# Nanobody mutations at the surface of a CesT family chaperone

The target is a Tir chaperone protein (CesT) family protein from Roseateles.

Target sequence: MTSPLDTSTPTSDLSAALPAHVGPLLAHVHGLTRAAARALGMDADAAEQAARDGGLVLDGEAVLLSPVALASAQESKLVVSVTLGLRLGEMPPAALIALLAQAPGLLAVHGMTIGSDPDGMLALHRVVDAETASSESLVQDMLTARQLALLLQDAATPKEQ

Starting nanobody, numbered sequentially along the chain: QVQLQESGGGLVQPGGSLRLSCAASGFTISRNYMSWVRQAPGEGREWVSFILRHTGYTYYADSVKGRFTIARDNVKNTLYLLMDSLKSDDTAVYYCAKDVSGDDDYDYAYWGQGTQVTVSS

All structures and outcomes here are computed rather than measured, so treat each effect on binding as a plausible guess.

## CDR2 and its neighbouring loops

The first candidate, H54→N in CDR2, is predicted to improve binding and becomes the baseline. Histidine rests against target G54, L64 and S66 and hydrogen-bonds to S66. Asparagine keeps just the hydrogen bond, while binder R31 gains contact with target L64 and binder F50 with target L26. The smaller side chain may let its neighbours settle closer.

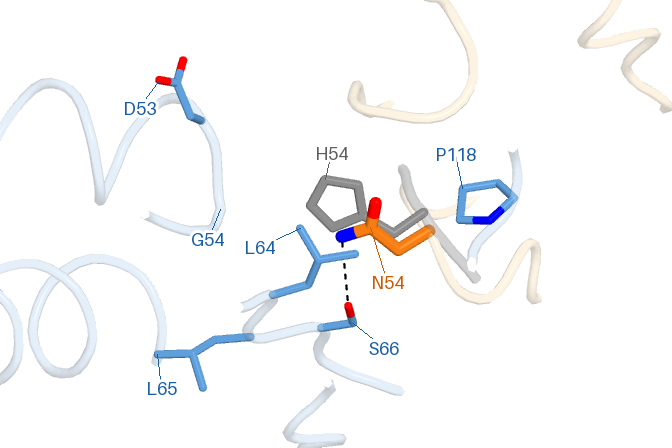
H54→N near target G54, L64 and S66, with the old side chain gray, the new one orange and target residues blue. Dashes in these pictures mark polar contacts in a single prediction; the description keeps to bonds found in a majority of the models.

Pairing R53→Y in CDR2 with Y110→N in CDR3 scores far below the baseline. Binder R53 hydrogen-bonds to the backbone of target R52 and lies against target G54, whereas binder Y110 has no lasting contact. The mutant cannot be placed reliably on the target. Losing arginine is the likelier cause, but the pair does not separate the two.

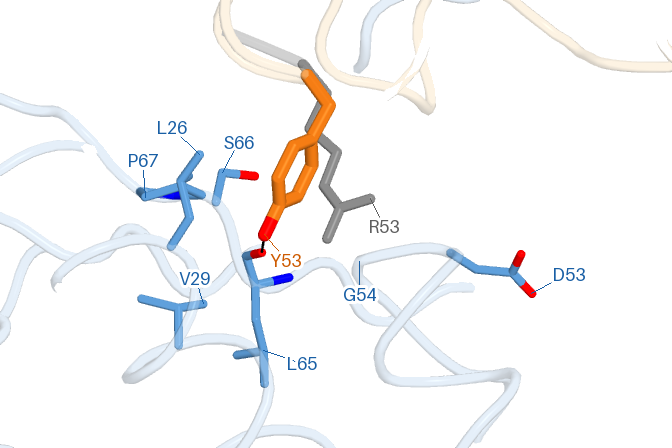
R53→Y with target D53, G54, S66 and P67.

With R31→N and Y33→F together in CDR1, predicted binding is greatly reduced. Binder R31 forms salt bridges with target D117 and D119 and touches L64, while binder Y33 leans on target L26. The mutations remove a charge and a hydroxyl, and no dependable complex remains to show which matters more.

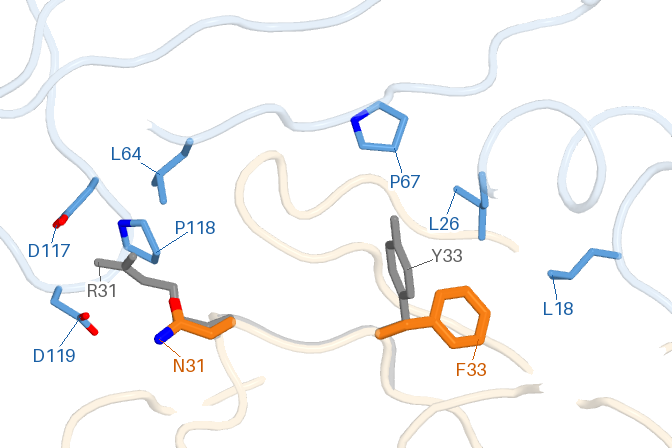
R31→N and Y33→F laid onto the earlier design's pose, with target L26, L64, D117 and D119.

Combining R53→E and Y59→M in CDR2 is far inferior by the score. Both original side chains hydrogen-bond to the target's backbone, R53 at target R52 and Y59 at target A69. Neither replacement can donate such a bond, which may explain why no convincing binding mode emerges.

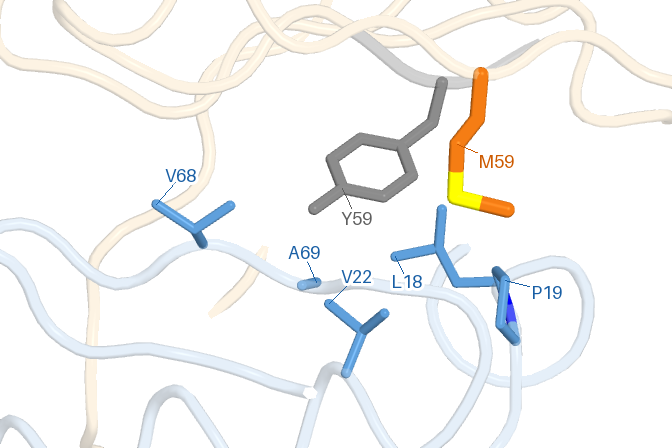
Y59→M beside target V22, V68 and A69.

## CDR3 edges and CDR2 side chains

Y106→L in CDR3 leaves predicted binding essentially unchanged and is not kept. Tyrosine only grazes target R52, and leucine finds no steady partner. In the binder framework, R45 loses its hydrogen bonding to target S15 and W47 its contact with target A16, apparently at little cost.

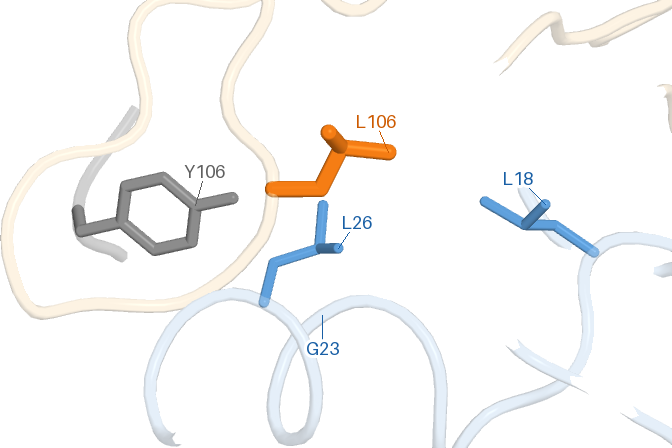
Y106→L with target L18, G23 and L26, the old binder laid onto the new pose.

R53→W is predicted to impair binding. Tryptophan gives up arginine's contacts at target R52 and G54 and, in a different pose, lies along target S66, P67 and V68, hydrogen-bonding to the P67 backbone. The large ring finds a surface, but this seems a poor trade for the original arrangement.

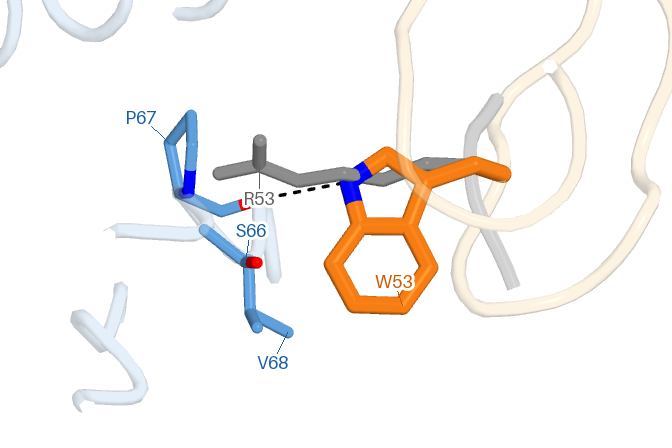
R53→W with target S66, P67 and V68, the old binder laid onto the new pose.

On its own, R53→E scores far below the baseline. Arginine's bond to the target R52 backbone gives way to a complex too uncertain to interpret. Backbone carbonyls near a helix end generally suit a positive donor and repel a carboxylate. This mutation could account for the earlier paired result, leaving the effect of Y59→M unknown.

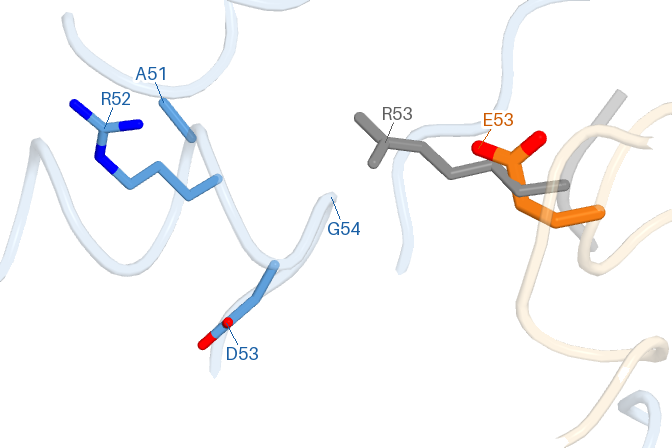
R53→E beside target A51, R52, D53 and G54.

Y59→E sharply reduces predicted binding. Tyrosine both covers target A69 and hydrogen-bonds to its backbone, and with glutamate the nanobody has no trustworthy placement. A charged group probably fits poorly on this largely nonpolar patch.

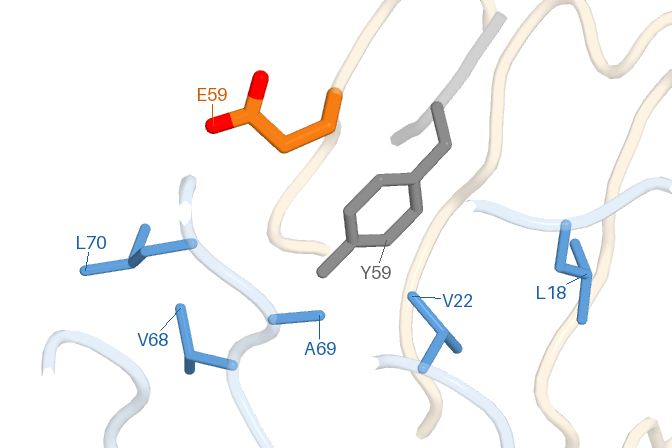
Y59→E among target V22, V68, A69 and L70.

The candidate with A109→G in CDR3 scores about level with the baseline, so alanine stays. Alanine brushes target L5 and T9, and glycine makes equally faint contact with target T7 and S8. Neither seems to gain much from the target's N-terminal stretch.

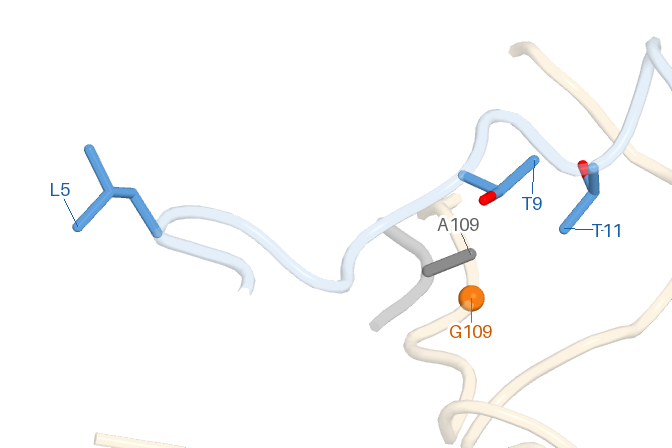
A109→G near target L5, T9 and T11.

L52→N in CDR2 is predicted to impair binding severely. Leucine lightly touches target L26 and P67 through A69, while asparagine settles against V68 in a shifted pose. Binder W47, R53 and Y59 gain contacts with target P19, L65 and A71, respectively, but framework contacts with target S15 and A16 are lost. Burying a polar amide in hydrophobic surroundings may be the real penalty.

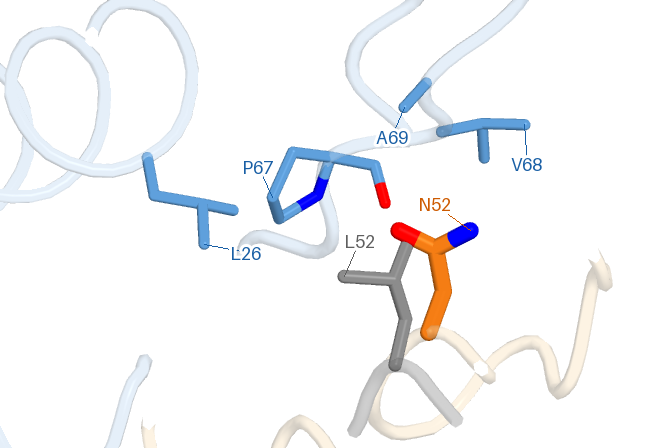
L52→N with target L26, P67, V68 and A69.

## The target's L18 to H30 surface and acidic loop

D99→I in CDR3 scores above the baseline and is carried forward with N54. Aspartate has no steady target contact, whereas isoleucine meets target L18. The pose shifts: binder S35 and W47 hydrogen-bond to the backbone of target A17 and A16, and binder R31 reaches target P118. Binder R45 lets go of target S15, and F50 of target L26. Replacing a charge beside a leucine with a hydrophobic group plausibly drives the gain.

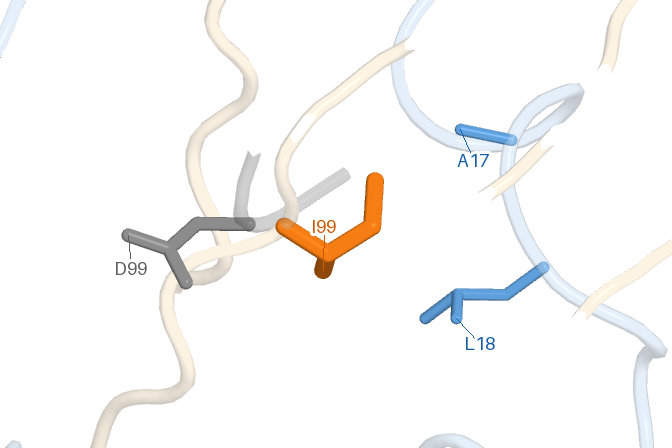
D99→I next to target A17 and L18.

R31→F in CDR1 plus S101→V in CDR3 is superior by the score, and both join the baseline. Phenylalanine trades the salt bridges and the target L64 contact for a seat against target P118 and D119. Serine hydrogen-bonds to target H30, while valine bonds to it through the backbone and also nestles against target L26 and H30.

The pose moves again, bringing binder F50 back to target L26 and binder Y106 onto target L18. The recent hydrogen bonds from binder S35 and W47 disappear, as does F50's contact with target P19. This candidate alone cannot assign credit to either mutation.

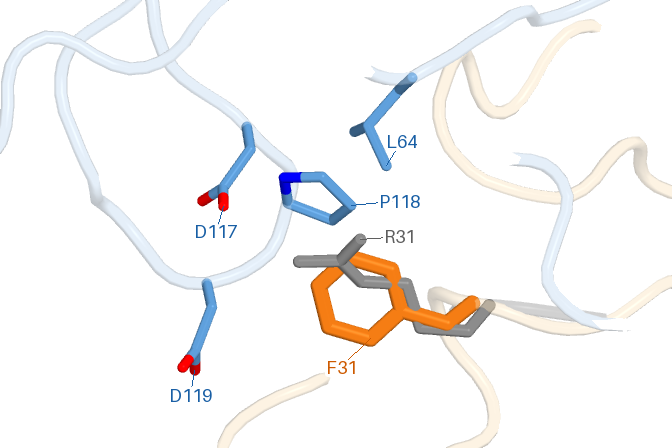
R31→F with target L64, D117, P118 and D119.

After D105→G in CDR3, predicted binding is about the same, and aspartate is retained. Either residue merely skims target A27. Binder F50 and Y59 lose contact with target L26 and V22, but binder D103 also moves away from the like-charged target E48, so the effects may cancel.

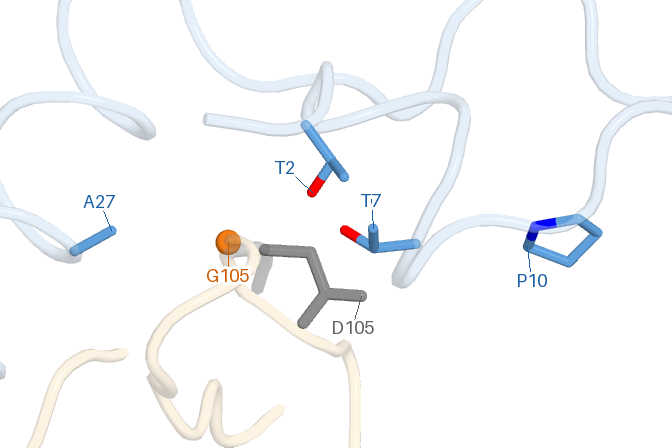
D105→G with target T7, P10 and A27.

## Around the target's strand and flanking loops

L52→M in CDR2 with Y108→F in CDR3 roughly ties the baseline, and neither is adopted. Leucine now contacts target V68, while methionine reaches target L26 and P67 instead. Phenylalanine loses tyrosine's hydrogen bond to the target A16 backbone but still touches A16 and adds L18. Neighbouring contacts show both gains and losses. Set beside L52→N, this suggests that position 52 needs hydrophobicity more than an exact shape.

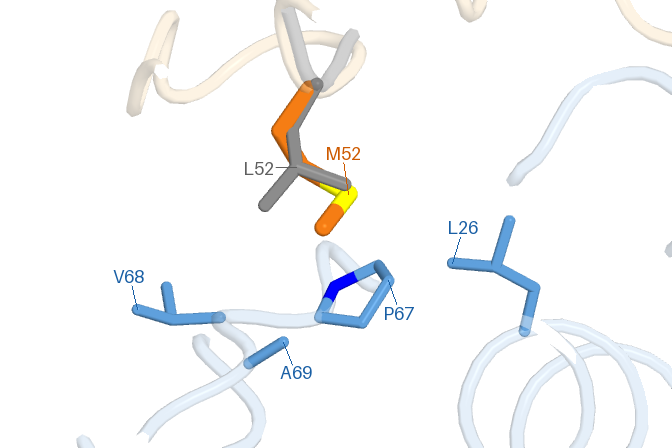
L52→M among target L26, P67, V68 and A69.

The reversal F31→R makes no appreciable difference to the score, so F31 remains. Arginine keeps the ring's contact with target P118 and restores the L64 contact and the salt bridges to D117 and D119. Since either residue serves here, S101→V probably supplies the gain in the earlier pair.

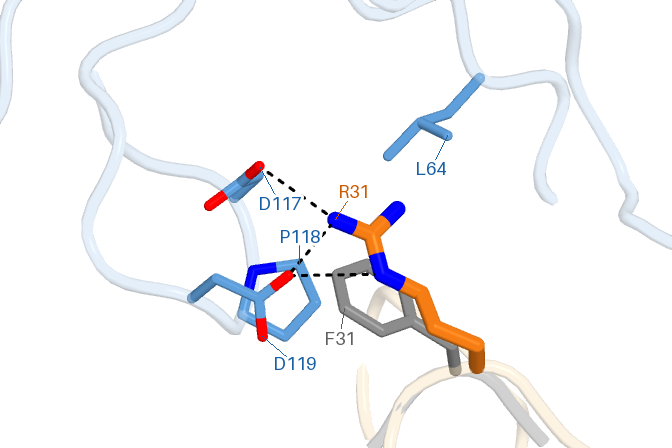
F31→R beside target L64, D117, P118 and D119.

R53→L scores far below the baseline. Arginine now hydrogen-bonds to the backbone of target A51 and R52, and leucine holds on to nothing. As the pose shifts, binder S30 and F31 leave target P118, and new contacts with target L64 and P67 apparently fail to compensate. Aromatic, acidic and aliphatic replacements all fare worse, pointing to a need for arginine's reach and positively charged donor group.

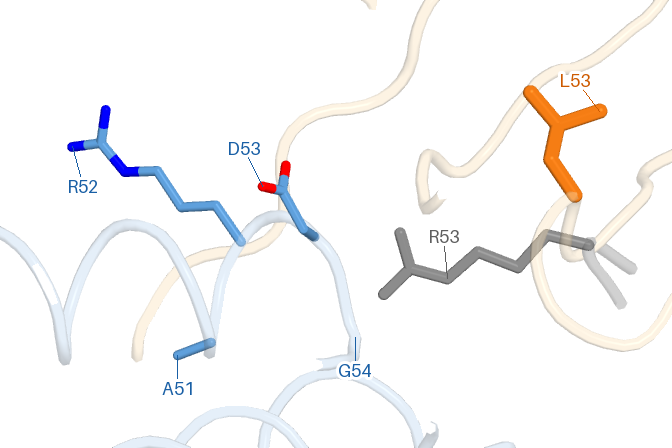
R53→L near target A51, R52, D53 and G54.

## The whole interface

The best design carries R31→F, H54→N, D99→I and S101→V. It scores far above the start and has a confidently predicted interface.

Final sequence: QVQLQESGGGLVQPGGSLRLSCAASGFTISFNYMSWVRQAPGEGREWVSFILRNTGYTYYADSVKGRFTIARDNVKNTLYLLMDSLKSDDTAVYYCAKIVVGDDDYDYAYWGQGTQVTVSS

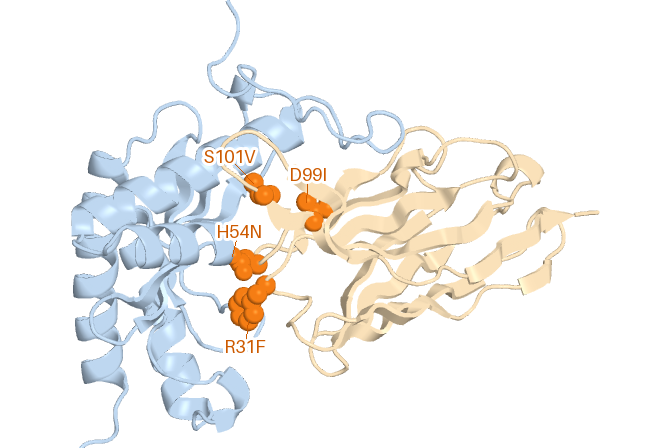
The final complex, with the target pale blue, the binder pale orange and side chains that differ from the start as orange spheres.

The predictions favor a binder that covers the target's nonpolar surface while hydrogen-bonding to its exposed backbone. In CDR2, that means arginine at 53 for target A51 and R52, tyrosine at 59 for target V22 and A69, a compact polar asparagine at 54 for target S66, and a hydrophobic residue at 52. In CDR3, they favor branched hydrophobic side chains at 99 and 101, facing target L18, L26 and H30. Binder W47 and F50 help cover this surface, though neither is varied.

Binder position 31 accepts arginine or phenylalanine, and the mutations tried at 105, 106, 108 and 109 appear neutral, although Y106 is tested only before it engages target L18. The predictions argue against replacing R53, combining N31 with F33, or placing asparagine at 52, glutamate at 59 or aspartate at 99.